Designing a minibinder against ribosomal protein uL18

The target is bacterial uL18, a protein of the large ribosomal subunit.

Target sequence: MKLNKNKNIIKLLNKKNLPILKVFRSLTNIYSQVIDDKGKVLVSSNSLKLKNVSKNDQAVYVGNDIAEKCLNKKIKQVVFDRGSFRYIGRIKTLADSARSKGLKI

The starting binder is a helical design of 80 residues: SIQRLADLAQKAKNKADAADVIKEIDRYADKLENDESFSDEEKLSQYLDLWVMLNFMYEQYPSKALEAAIAKFKKLAGIQ

The target site spans strands bearing Phe24, Arg25, Tyr31, Ser44 and Asn46, a loop from Ser26 to Asn29, and another loop holding Leu48, Lys49 and Lys51. The binder's helix 3 lies across the strands and the first loop, while helix 1 meets the second.

All structures and changes in binding described here are computed, with none measured at the bench. Each variant is built on and compared with the reference, the best design up to that point.

Variant 1. What happens when binder helix 3 takes the swaps Leu48 to Trp and Met53 to Val? Prediction: The variant scores far below the reference. Binder Leu48 rests against target Arg25, Ser26 and Tyr31, while Met53 only grazes the target's own Leu48. After the swaps, the binder cannot be placed reliably. Tryptophan may be too bulky here, though the two effects cannot be separated.

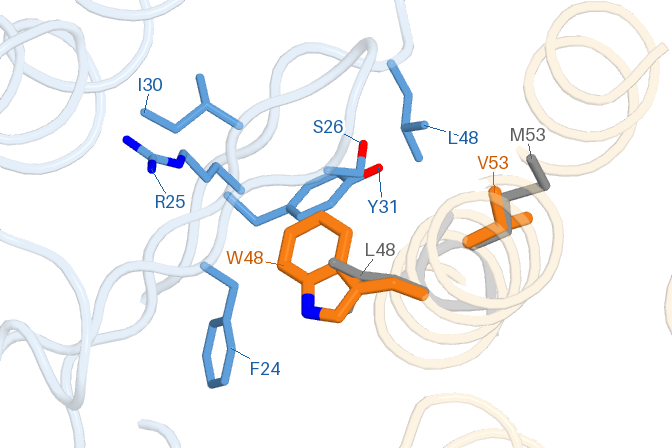
Leu48 to Trp and Met53 to Val, overlaid near target Arg25, Tyr31 and Leu48, with old side chains gray, new ones orange and target residues blue. Here and below, any dashes link polar atoms that lie close in one sampled model; the text goes by what most predictions agree on, which may be fewer bonds.

Variant 2. What about Gln10 to Leu in helix 1, with Lys64 to Pro in helix 4? Prediction: The modelled interaction gets much stronger, and both swaps enter the reference. Leucine lies against target Lys49, as glutamine does, and may better suit the hydrocarbon stretch of that lysine. Position 64 has no lasting target contact before or after, but an indirect contribution from proline remains possible.

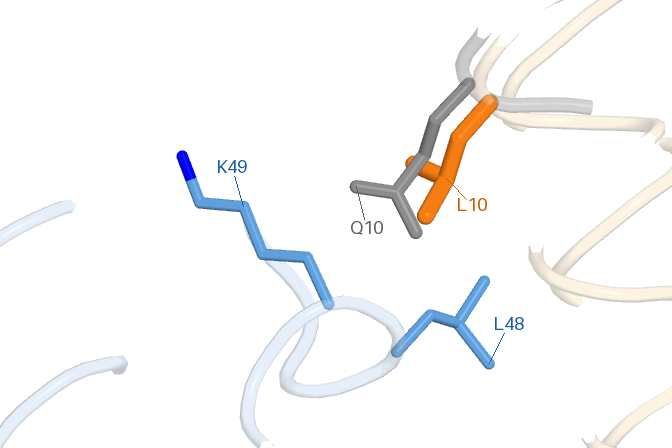
Gln10 to Leu beside target Leu48 and Lys49.

Variant 3. How does the binder respond to Asp7 to Glu in helix 1 and Asp49 to Asn in helix 3? Prediction: It ranks far lower. In the reference, Asp7 forms a salt bridge with target Lys51, and Asp49 hydrogen-bonds to target Ser26, Thr28 and Asn29. The variant has no dependable placement. Asparagine keeps aspartate's size but loses its charge, which this polar loop may need; the longer acid at position 7 could also matter.

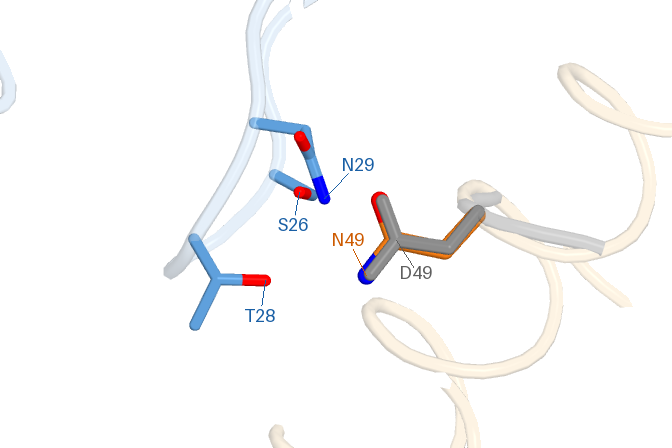
Asp49 to Asn, overlaid near target Ser26, Thr28 and Asn29.

Variant 4. What does Leu10 to Ala do alone in helix 1? Prediction: It is expected to hurt greatly. The binder sits differently, with position 10 meeting target Tyr31 instead of Lys49. Alanine is probably too short to hold helix 1 against the lysine's loop.

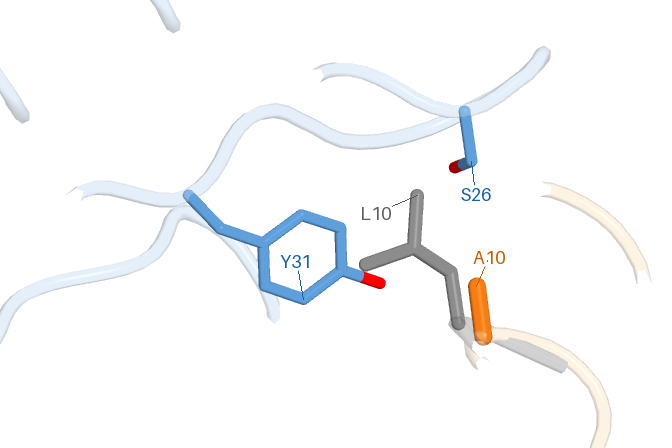
Leu10 to Ala, overlaid near target Ser26 and Tyr31.

Variant 5. What follows from Val52 to Gln in helix 3? Prediction: This variant scores above the reference and replaces it. Valine touches target Tyr31, Asn46 and Leu48, of which glutamine keeps only Tyr31. Binder Leu48 also loses contact with target Ser26, and Asp49 loses its hydrogen bond to target Asn29. These contacts do not explain the gain.

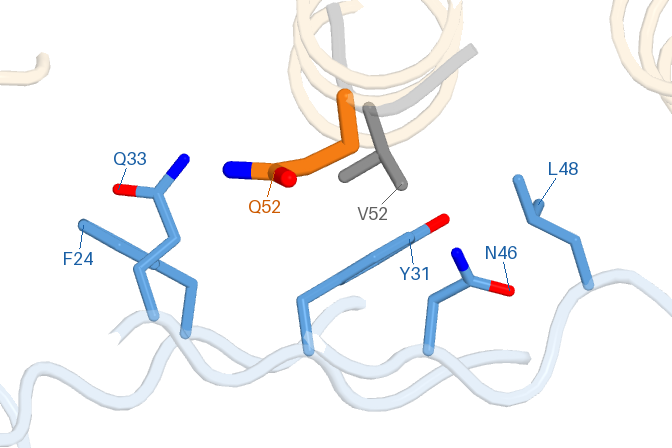
Val52 to Gln among target Tyr31, Gln33, Asn46 and Leu48.

Variant 6. How do Asp7 to Lys and Asp49 to Ser fare together? Prediction: They are predicted to destabilize the complex severely, and its arrangement becomes uncertain. Lysine puts a positive charge where Asp7 pairs with target Lys51. Serine is shorter than Asp49 and lacks the carboxylate suited to the hydroxyls of target Ser26, Thr28 and Tyr31. Either change could be responsible.

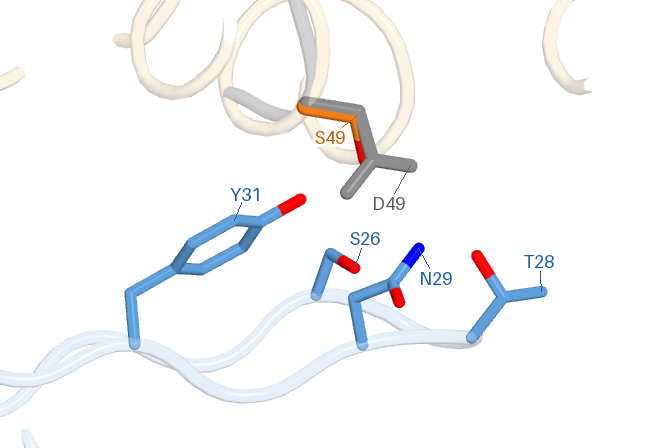
Asp49 to Ser, overlaid near target Ser26, Thr28 and Tyr31.

Variant 7. What if binder Leu48 to Trp comes with Glu59 to Tyr, also in helix 3? Prediction: The design ranks far lower. The leucine fits against target Phe24, Arg25 and Tyr31, and Glu59 hydrogen-bonds to target Ser44. No trustworthy arrangement emerges with the aromatic replacements. Crowding at position 48 again seems plausible, but tryptophan again has a companion swap.

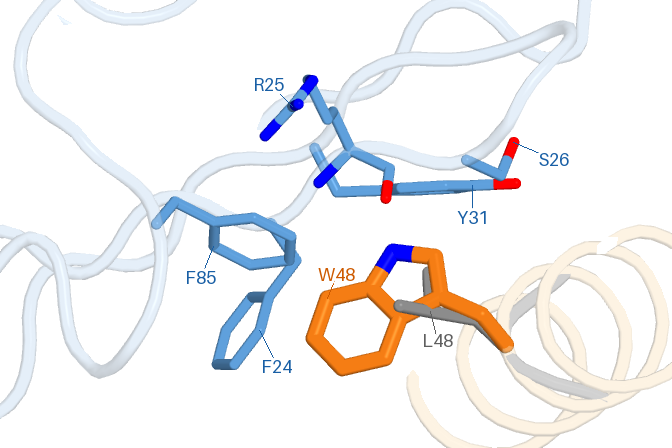
Binder Leu48 to Trp, overlaid near target Phe24, Arg25 and Tyr31.

Variant 8. What is the effect of Gln3 to Trp in helix 1 and Ile79 to Val in the binder's tail? Prediction: The modelled interaction gets much weaker. Tryptophan leans on target Lys51, which glutamine only brushes, and the salt bridge from Asp7 to that lysine disappears. Valine scarcely reaches target Phe24, isoleucine's packing partner, and binder Leu48 loses Phe24 too. A regained hydrogen bond from Asp49 to target Asn29 apparently cannot compensate.

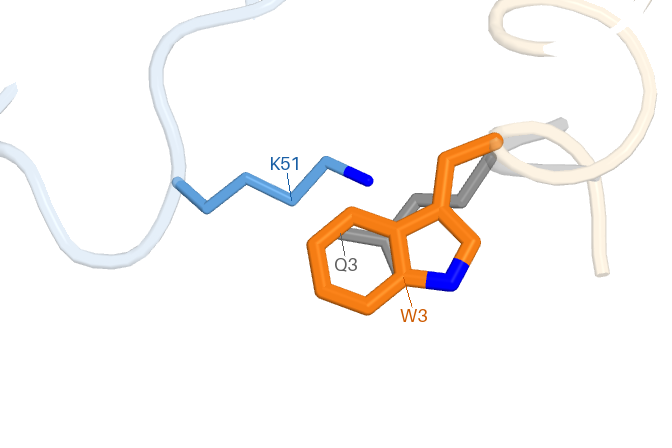
Gln3 to Trp beside target Lys51.

Variant 9. What comes of Phe56 to Leu and Gln60 to Lys in helix 3? Prediction: The pair is expected to help, and both swaps are carried forward. Phenylalanine skims target Asn46, and leucine skims target Asn46 and Leu48; neither residue at position 60 holds a steady contact. Elsewhere, binder Ala6 now meets target Leu48, and Gln52 gains a hydrogen bond to target Gln33. The benefit may come from this adjusted fit, with neither swap separately credited.

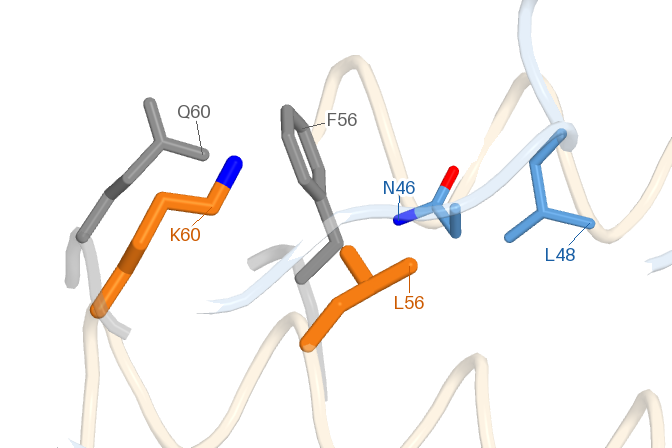
Phe56 to Leu and Gln60 to Lys, with target Asn46 and Leu48.

Variant 10. What about Gln52 to Glu with Leu56 to Phe? Prediction: The variant scores far below the reference. Gln52 lies on target Tyr31 and hydrogen-bonds to Gln33, while Leu56 makes only glancing contact. With the swaps, the binder's position is unresolved. Since earlier references accommodate Phe56, suspicion falls on glutamate, which adds a charge and cannot donate a hydrogen bond as glutamine can.

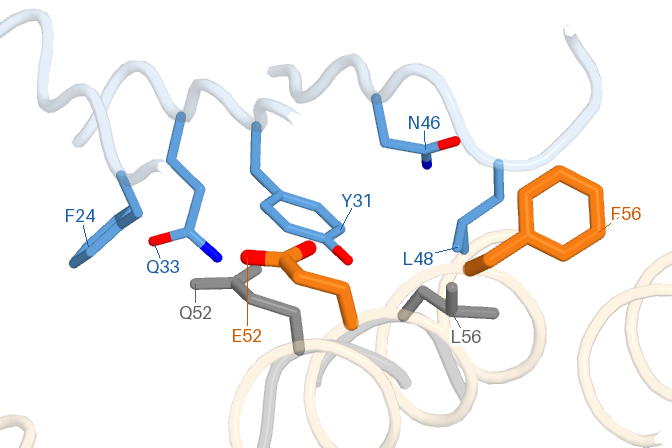
Gln52 to Glu and Leu56 to Phe, with target Tyr31, Gln33 and Asn46.

Variant 11. How does helix 3 take Asp49 to Gln plus Gln52 to Met? Prediction: A large destabilization is expected. The original residues hydrogen-bond to the target, Asp49 with Ser26, Thr28 and Tyr31, and Gln52 with Gln33. The variant finds no convincing fit, perhaps because it gives up both the charge at 49 and the amide at 52.

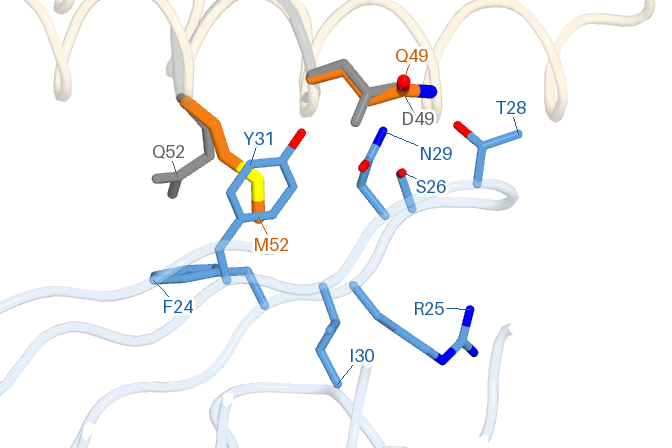
Asp49 to Gln and Gln52 to Met, overlaid near target Ser26, Thr28 and Tyr31.

Variant 12. And Gln52 to Met by itself? Prediction: It ranks lower than the reference. Methionine touches target Tyr31 and Gln33 but lacks glutamine's hydrogen bond, and binder Leu48 loses contact with target Arg25. Packing alone seems less effective here than packing with an amide. The much larger drop in variant 11 points to an added cost from Asp49 to Gln.

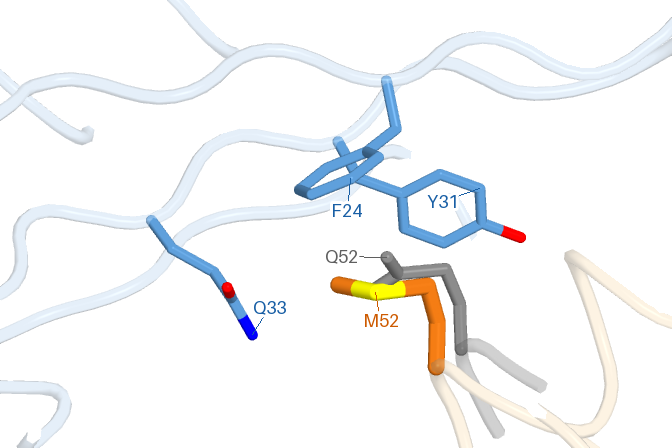
Gln52 to Met beside target Phe24, Tyr31 and Gln33.

Variant 13. What do Glu42 to Tyr and Asp49 to Ala do in helix 3? Prediction: They are expected to hurt badly. Glu42 rests on target Leu27 in the reference, and Asp49 bonds to the target's cluster of hydroxyls, which alanine's methyl group cannot do. That loss is a likely cause, but the variant's placement is too doubtful to reveal what tyrosine contributes.

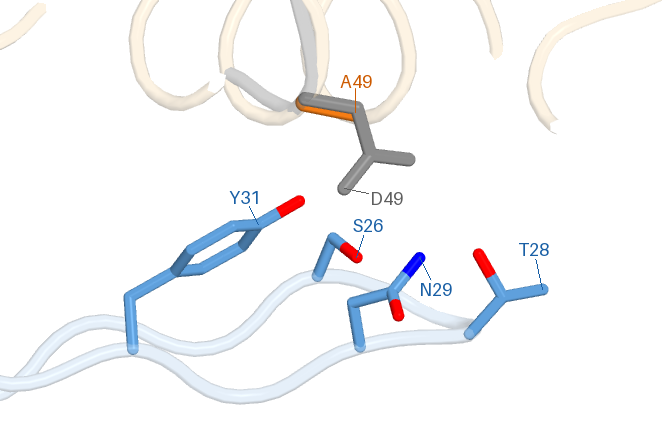
Asp49 to Ala, overlaid near target Ser26, Thr28 and Tyr31.

Variant 14. What if Ser45 to Val accompanies Asp49 to Asn, a helical turn away? Prediction: The modelled interaction weakens sharply. Ser45 touches target Leu27 and hydrogen-bonds to its backbone, next to the loop residues held by Asp49. Valine has no hydroxyl and asparagine no charge, so both may loosen the hold on this loop. No clear docking emerges.

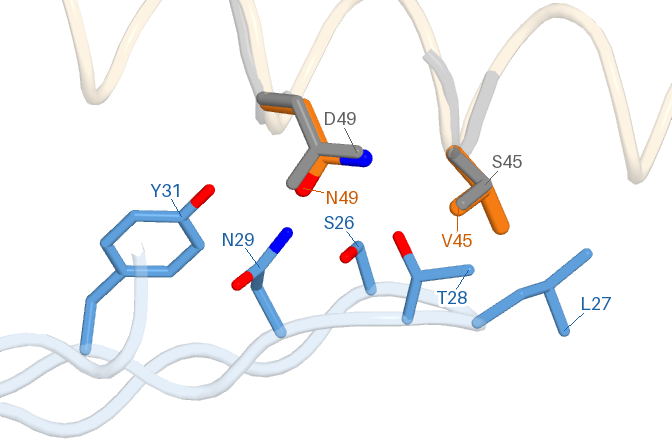
Ser45 to Val and Asp49 to Asn, overlaid near target Ser26, Leu27 and Thr28.

Variant 15. Where do Glu42 to Phe and Asp49 to His leave the design? Prediction: It scores far below the reference. Phenylalanine could in principle suit target Leu27, which Glu42 contacts, but histidine's larger, mostly neutral ring probably replaces Asp49 poorly among the target hydroxyls. The binder's location is too uncertain to confirm either idea.

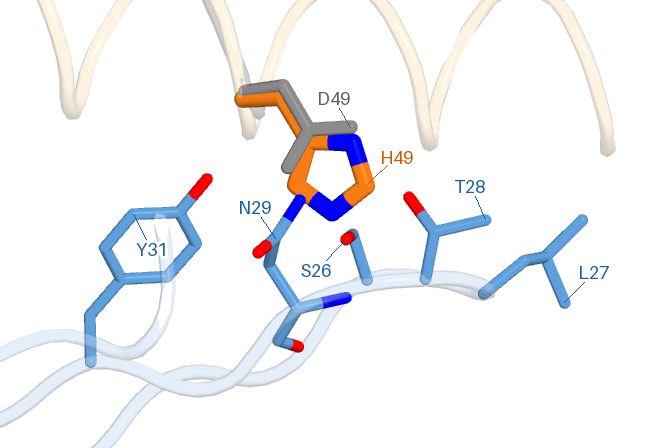
Asp49 to His, overlaid near target Ser26, Thr28 and Tyr31.

Variant 16. How about Ala6 to Ile in helix 1 with Asp49 to Ser? Prediction: The combination ranks far lower. The binder docks differently, with position 6 moving from target Leu48 to Phe24. Position 49 leaves target Ser26, Thr28 and Tyr31 to hydrogen-bond with Gln33 and touch Val41. Added bulk, the missing carboxylate or both may cause the move.

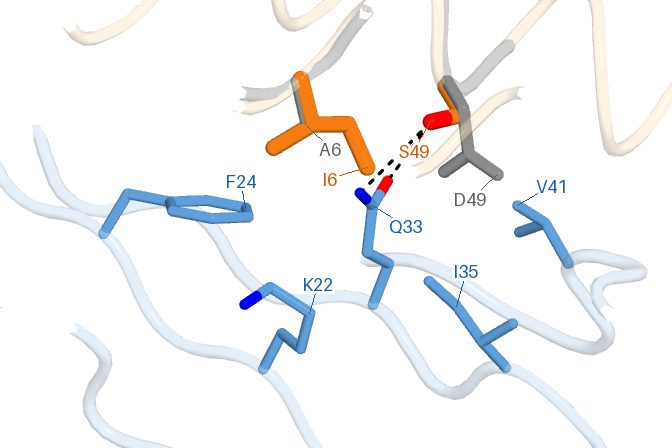
Ala6 to Ile and Asp49 to Ser, overlaid near target Phe24, Gln33 and Val41.

Variant 17. What results from Gln52 to Asp and Glu59 to Tyr? Prediction: The swaps are predicted to destabilize the complex greatly. Gln52 reaches target Tyr31 and Gln33, while Glu59 lies against target Val41 and hydrogen-bonds to Ser44. The variant has no well-defined position. Aspartate may be too short or unsuitably charged, and tyrosine may fit poorly beside Ser44.

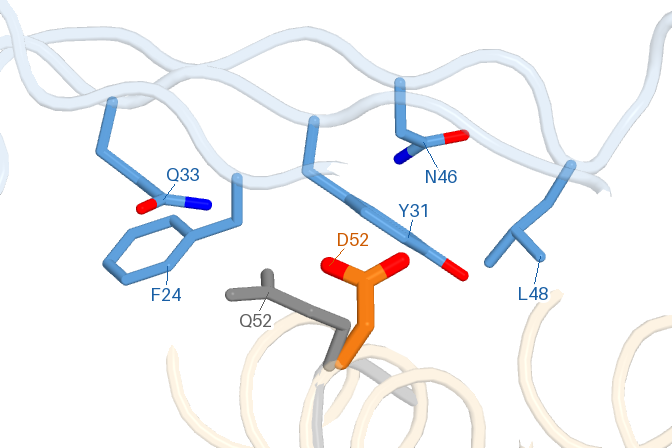
Gln52 to Asp, overlaid near target Tyr31 and Gln33.

Variant 18. What happens with Glu42 to Asp and Ser45 to Thr? Prediction: The modelled interaction gets much weaker, although both swaps are chemically conservative. The shorter Asp42 hardly reaches target Leu27. Thr45 contacts target Ser26 and Leu27 but lacks serine's backbone hydrogen bond, and Gln52 loses its bond to target Gln33. Exact side-chain shape appears to matter along this loop.

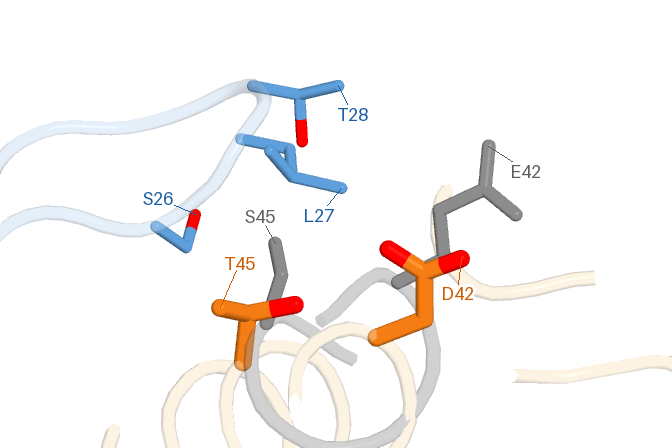
Glu42 to Asp and Ser45 to Thr beside target Ser26, Leu27 and Thr28.

Variant 19. How do Ala6 to Val and Ser45 to Asp compare with the reference? Prediction: The variant scores far below it. Val6 still meets target Leu48, and Asp45 keeps the packing and backbone hydrogen bond with target Leu27 while adding contact with Ser26. However, binder Leu10 parts from target Leu48, and Gln52 no longer bonds to target Gln33. The larger side chains may keep their own contacts at the expense of others.

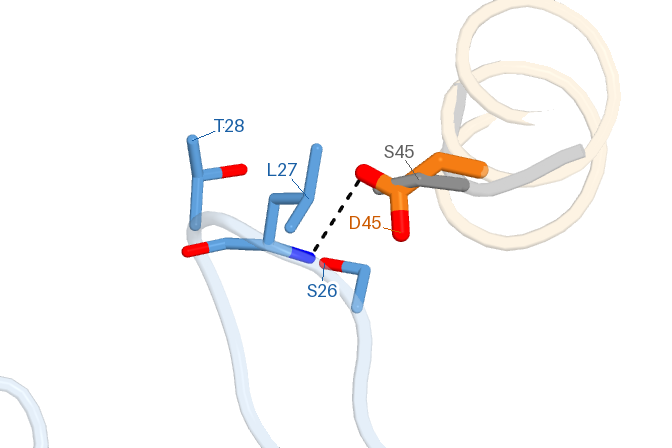
Ser45 to Asp beside target Ser26, Leu27 and Thr28.

The best design overall is variant 9, carrying Gln10 to Leu, Val52 to Gln, Phe56 to Leu, Gln60 to Lys and Lys64 to Pro. It ranks far above the start, and its interface is predicted with confidence.

Final sequence: SIQRLADLALKAKNKADAADVIKEIDRYADKLENDESFSDEEKLSQYLDLWQMLNLMYEKYPSPALEAAIAKFKKLAGIQ

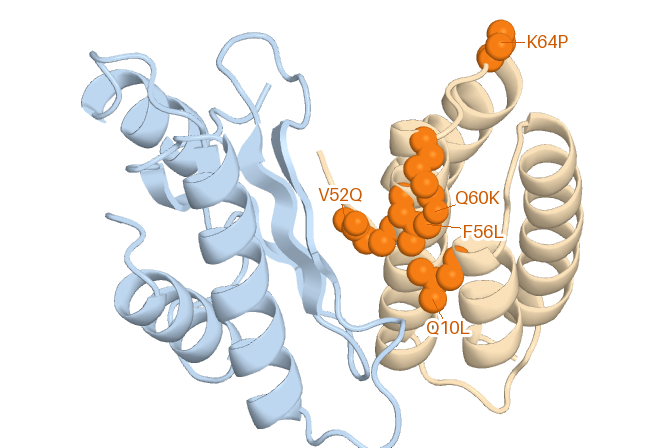
The whole final complex, with the target pale blue, the binder pale orange and side chains that differ from the start as orange spheres.

What does this target want from a binder? The predictions favor aspartate at binder position 49, facing the hydroxyls of target Ser26, Thr28 and Tyr31. Every variant replacing it ranks far lower, although each includes another swap. They also favor a small serine at 45 to bond with the backbone of target Leu27, and glutamates at 41 and 42 lie against that residue. At 52, glutamine's neutral amide suits target Tyr31 and Gln33, outranking valine and methionine in single swaps.

Around this polar center, the favored design covers target Phe24 with hydrophobic Leu48, Trp51 and Ile79, and reaches target Val41 and Ser44 with Glu59. Helix 1 offers a small Ala6 to target Leu48, a larger hydrophobic Leu10 to target Leu48 and Lys49, and an acidic Asp7 to target Lys51.

The predictions argue against shrinking binder position 10 to alanine. With less certainty, because the swaps come in pairs, they also disfavor losing the acid at 49, placing tryptophan at 3 or 48, an acid at 52 or tyrosine at 59, enlarging 6 or 45, and shortening 42 or 79.